The target is a subunit of an animal DNA-directed RNA polymerase. The site is mostly a surface of strands, with hydrophobic and charged patches, bordered by helix and loops. The binder is a nanobody of 113 residues, numbered sequentially along its chain rather than by an antibody scheme.

Target sequence: MFYHISLEHEILLHPRYFGPNLLNTVKQKLFTEVEGTCTGKYGFVIAVTTIDNIGAGVIQPGRGFVLYPVKYKAIVFRPFKGEVVDAVVTQVNKVGLFTEIGPMSCFISRHFISYVVFFENSNPPCYKTVDEDIVIQQDDEIRLKIVGTRVDKNDIFAIGSLMDDYLGLVS

Starting nanobody: EVQLVESGGGVVQPGGSLRLSCVASRISLRRYVMAWYRQTPGNQRDWLATIFSNGRTSYADSVKGRFTVSRDNAKNTVYLQMNSLRPEDTALYYCRDLNRNYWGQGTLVTVSS

All structures here are computed, and every effect on binding comes from a calculated interface score rather than an experiment. Each design mutates the running best, initially the starting nanobody, and is compared with it.

The first design is R96D, in CDR3, where the arginine hydrogen-bonds to the backbone of target I46. Predicted affinity is much lower, and the model cannot place the binder reliably. Aspartate is shorter, oppositely charged and unable to donate that bond.

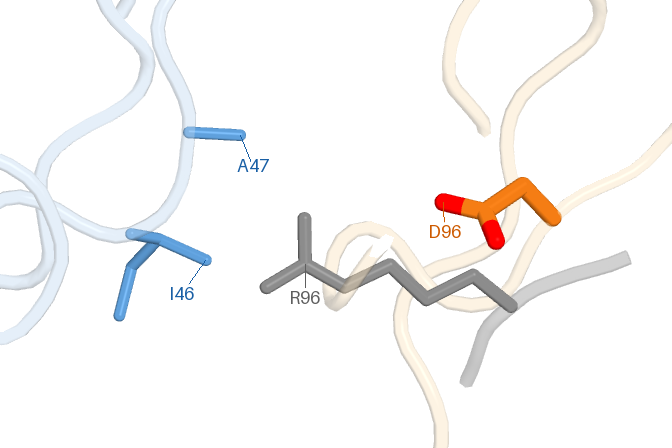
R96D near target I46 and A47, with the old side chain gray, the new one orange and target residues blue. Each close-up shows one of several predicted models, with close polar atoms joined by dashes; the text goes by what most predictions agree on, which may be fewer bonds.

S58Y replaces a CDR2 serine that only grazes target H4. Predicted binding is essentially unchanged, so serine stays. The tyrosine packs against H4 and binder Y32 engages target D86, but binder W47 loses its packing with H4 and binder R31 with D86. The gains and losses may cancel.

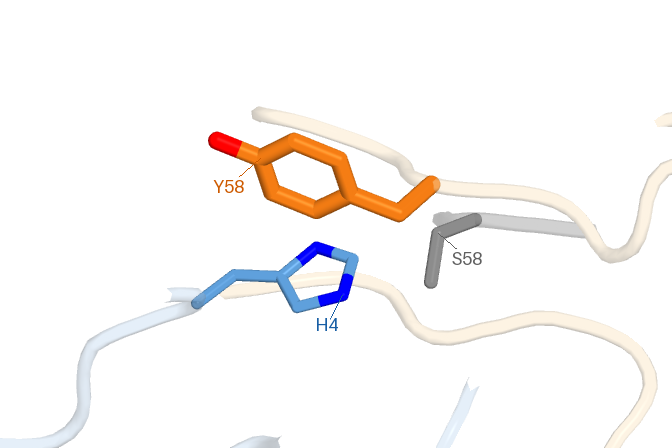
S58Y beside target H4.

L98K changes a CDR3 leucine that rests on target I46 and I75. The design is far inferior by the score and has no dependable pose. Burying a charge between two isoleucines is probably costly.

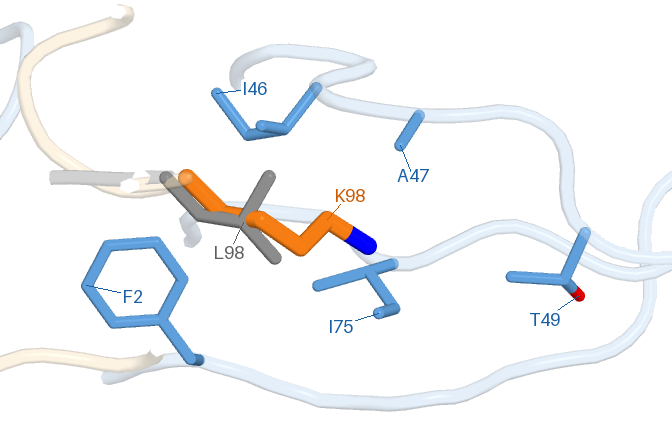
L98K, laid onto the earlier design's pose, with target F2, I46, A47, T49 and I75.

R96A cuts the arginine that bonds to the target I46 backbone down to a methyl group. Predicted binding is sharply reduced, and the placement is uncertain. Since alanine adds no negative charge, losing the arginine itself seems enough to unsettle the starting interface.

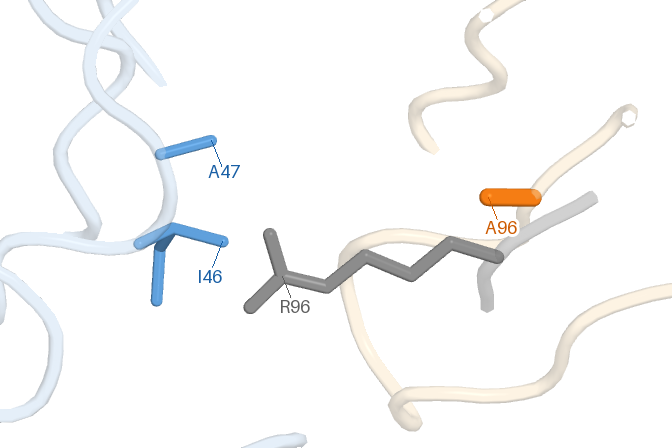
R96A near target I46 and A47.

L98M puts methionine in place of the leucine on target I46 and I75. Predicted affinity is far lower, with no trustworthy pose. Hydrophobicity alone appears insufficient, and leucine's branched shape may fit better than a flexible, unbranched chain.

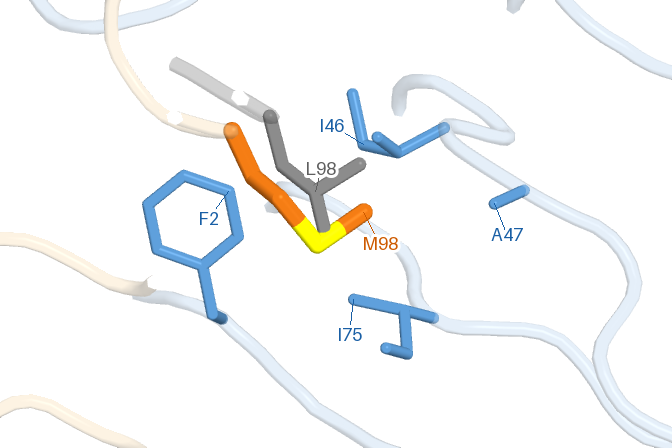
L98M with target F2, I46, A47 and I75.

In CDR2, T50M lengthens a threonine that lies against target I75. This design is greatly inferior by the score, and its position is unresolved. There may be too little room for the longer side chain.

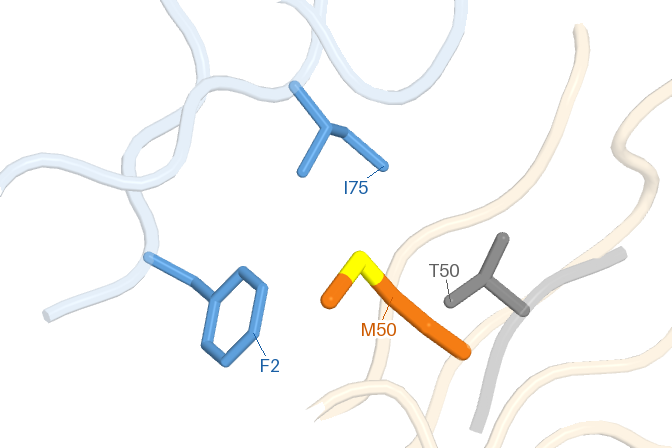
T50M with target F2 and I75.

N101Q alters a CDR3 asparagine with no consistent target contact. Predicted binding is improved, and the design becomes the running best. Glutamine, one methylene longer, just reaches target I46, although so faint a contact hardly explains the gain.

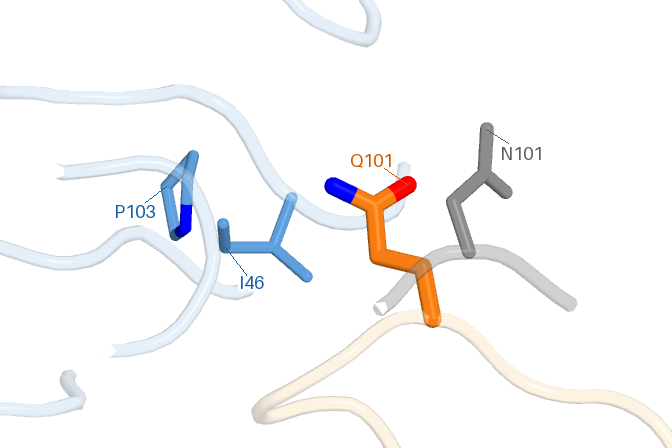
N101Q near target I46 and P103.

S58N replaces the serine that, in the new running best, hydrogen-bonds to target H4. Predicted affinity is lower. Asparagine packs against the histidine without the bond, whose loss may account for the drop.

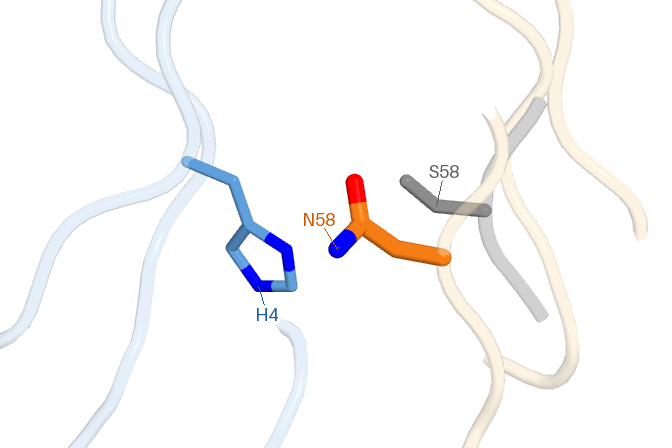
S58N beside target H4.

In CDR1, Y32R exchanges a tyrosine that hydrogen-bonds to target E141. The design is about level by the score and is not kept. Arginine forms a salt bridge with E141, and binder D46 gains one with target K27. Exposed charge pairs may earn little once they pay for displacing water.

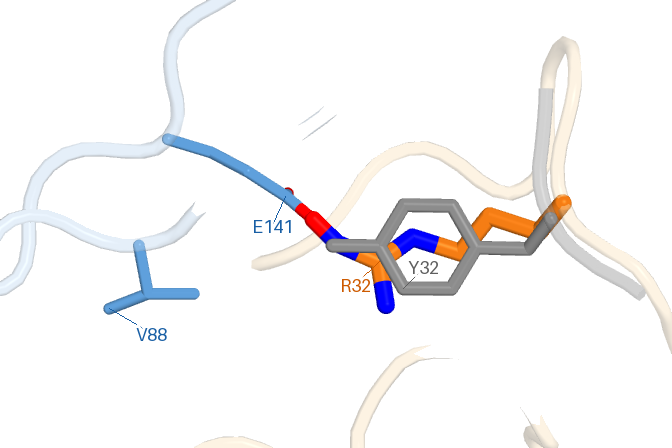
Y32R with target V88 and E141.

R100S shortens a CDR3 arginine that leans on target V88. Predicted binding is reduced. Serine holds no lasting contact, and new links elsewhere, from binder R30 to target E141 and binder N43 to target N24, do not compensate. The arginine's long stem probably supplies useful packing.

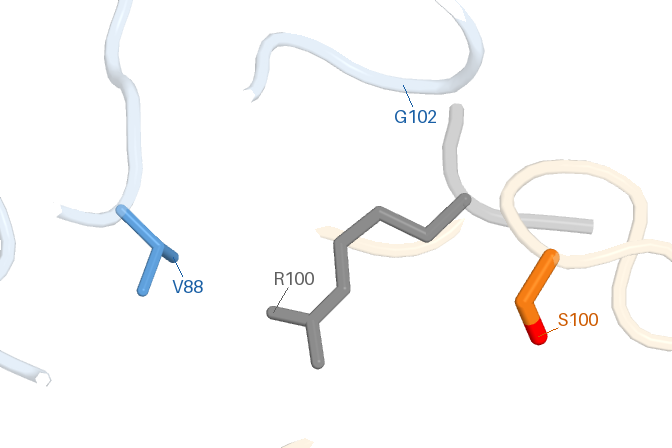
R100S with target V88 and G102.

V33A trims a CDR1 valine that packs against target F2. Predicted affinity is much lower, and no reliable complex emerges. Removing two methyl groups likely leaves a gap beside the aromatic ring.

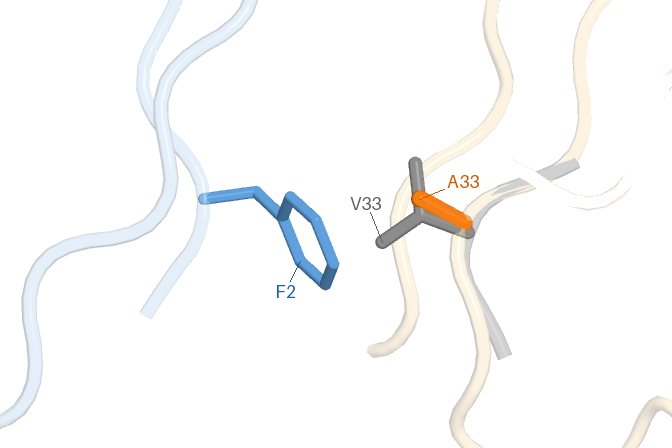
V33A beside target F2.

R31S+F52L+L98F spans all three CDRs. Binder R31 lies against target D86 and the like-charged R143, F52 against target F2 and I75, and L98 against target I46 and I75. The combination is inferior by the score. The new F98 covers I46, A47 and I75, but S31 only brushes D86 and L52 has no persistent contact. Lost packing may outweigh the gain, though the three effects cannot be separated.

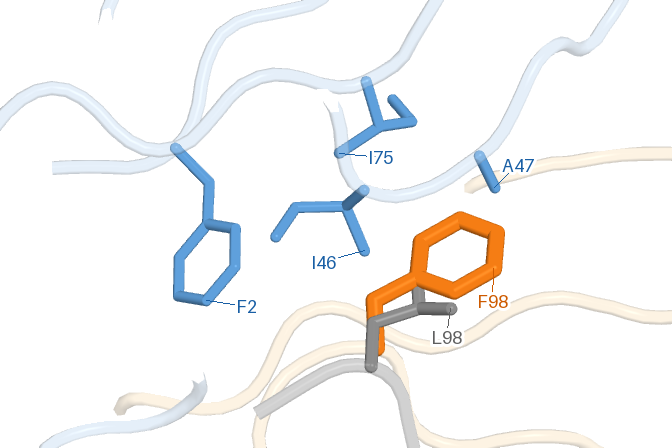
L98F with target F2, I46, A47 and I75.

S58D puts aspartate in place of the serine bonded to target H4. Predicted affinity is higher, making this the running best. Aspartate both hydrogen-bonds to the histidine and packs against it, whereas tyrosine and asparagine only packed, which suggests that the combination matters. Binder D46 also gains a salt bridge with target K27.

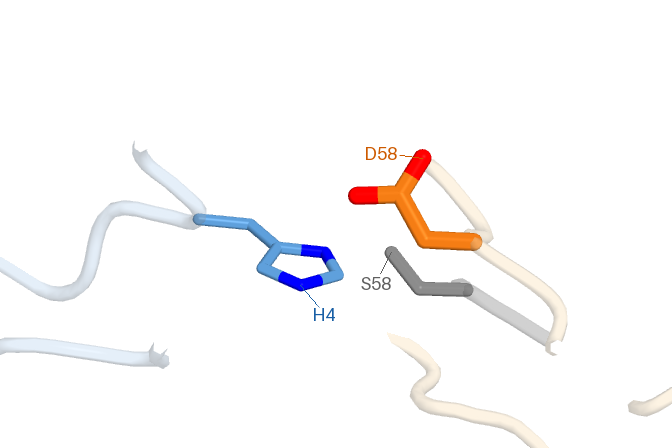
S58D beside target H4.

Y32L+D58Q+L98M changes the tyrosine bonded to target E141, the aspartate on target H4 and the leucine on target I46 and I75. Predicted binding is greatly reduced, and the pose is doubtful. L98M alone had this effect in the starting nanobody, so it may suffice here, leaving the other two mutations unjudged.

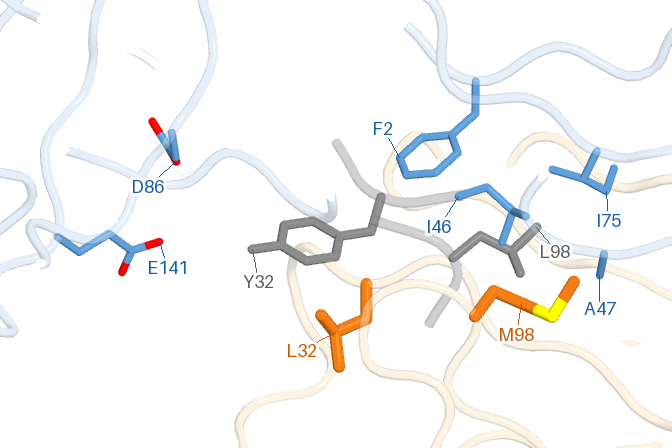
L98M and Y32L with target F2, I46, A47, I75, D86 and E141.

S28N+R30S+Y32K remodels CDR1, where S28 and R30 have no stable target contacts and Y32 bonds to target E141. The design is superior by the score, and all three mutations enter the running best. N28 packs on target V170 and hydrogen-bonds to the backbone of S171. K32 forms salt bridges with both target D86 and E141, while S30 skims D86 and R143. Binder R31 also gains a bond to the target V84 backbone and packs against R143. The loop seems better seated overall, but no single mutation can take the credit.

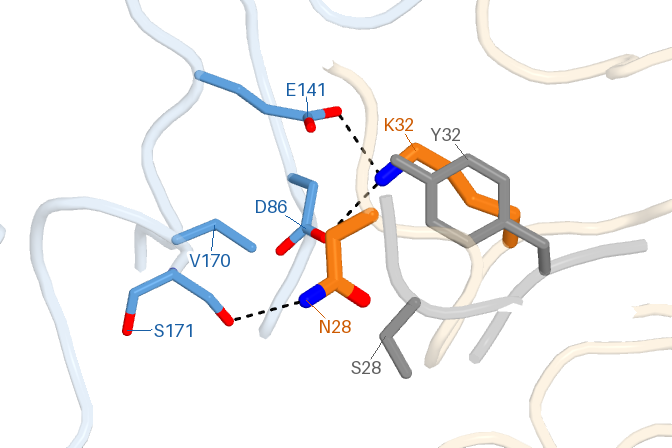
Y32K and S28N with target D86, E141, V170 and S171.

F52L, now on its own, replaces the CDR2 ring that packs against target F2 and Y3. Predicted binding is about unchanged, and phenylalanine stays. Leucine makes only light contact with F2 and I75. Binder Q101 gains a bond to the target I46 backbone, while N28 loses its bond to S171 and L98 its packing on I46. The ring itself seems dispensable when a hydrophobic residue takes its place.

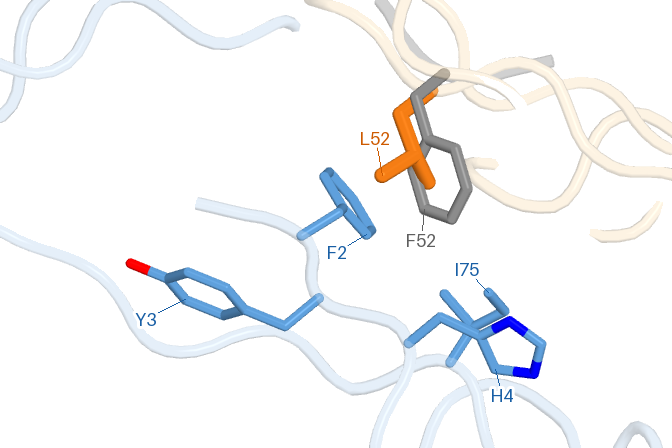
F52L with target F2, Y3, H4 and I75.

S30D+R96Q+N99S alters the serine at the fringe of target D86 and R143, the arginine that now only grazes target I46 and A47, and the asparagine on target F2. Predicted affinity is lower. S99 still packs on F2, but D30 and Q96 have no regular contacts, and the N28 bond to S171 and the L98 packing on I46 disappear. Earlier replacements of R96 make it a suspect, though this design does not isolate it.

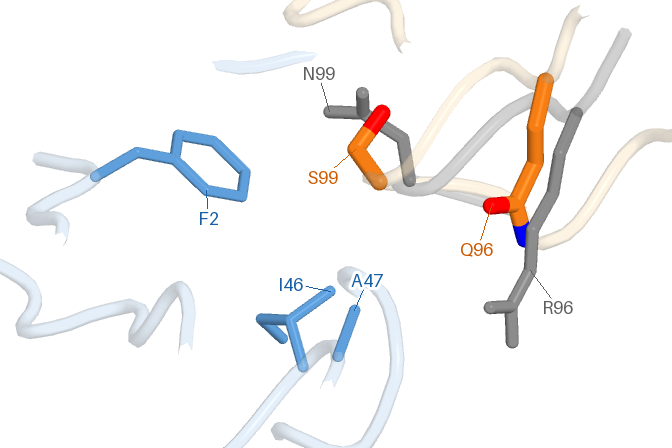
N99S and R96Q with target F2, I46 and A47.

F52D places a carboxylate where phenylalanine meets target F2 and Y3. Predicted binding is strongly reduced. Aspartate keeps no steady contact, and binder N28 loses its bond to target S171, although binder Q44 gains packing on target Q28. Since leucine was tolerated, the likely problem is a small, charged group facing a hydrophobic patch.

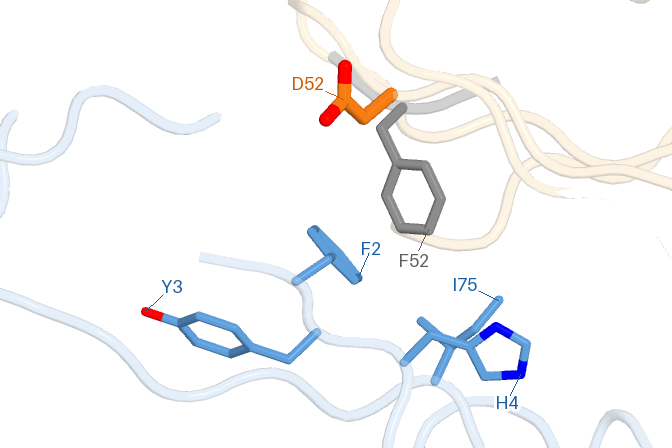
F52D with target F2, Y3, H4 and I75.

The best design overall is the starting nanobody with S28N+R30S+Y32K+S58D+N101Q. Its predicted affinity is much higher than that of the start, and its interface is modelled with confidence.

Final nanobody: EVQLVESGGGVVQPGGSLRLSCVASRINLSRKVMAWYRQTPGNQRDWLATIFSNGRTDYADSVKGRFTVSRDNAKNTVYLQMNSLRPEDTALYYCRDLNRQYWGQGTLVTVSS

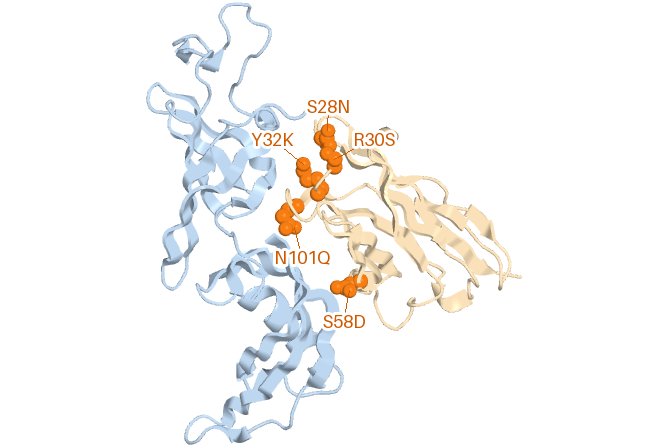
The whole final complex, with the target pale blue, the binder pale orange and side chains that differ from the start as orange spheres.

The predictions favor a closely fitted hydrophobic core over target F2, I46 and I75, supplied by binder V33, T50, L98 and a nonpolar residue at 52. In the final model, binder N99 adds packing on F2, and framework W47 covers target H4, T49 and T50. The long arginines at binder 96 and 100 are best retained, and glutamine is preferred to asparagine at 101.

Around that core, the predictions favor polar partners: aspartate at binder 58 for target H4, and a CDR1 that combines N28 against target V170 and S171, a small S30, R31 on the V84 backbone and K32 between D86 and E141. They disfavor charge at binder 52 or 98, methionine at 50 or 98, alanine at 33, and trading the hydrogen bond to H4 for packing alone.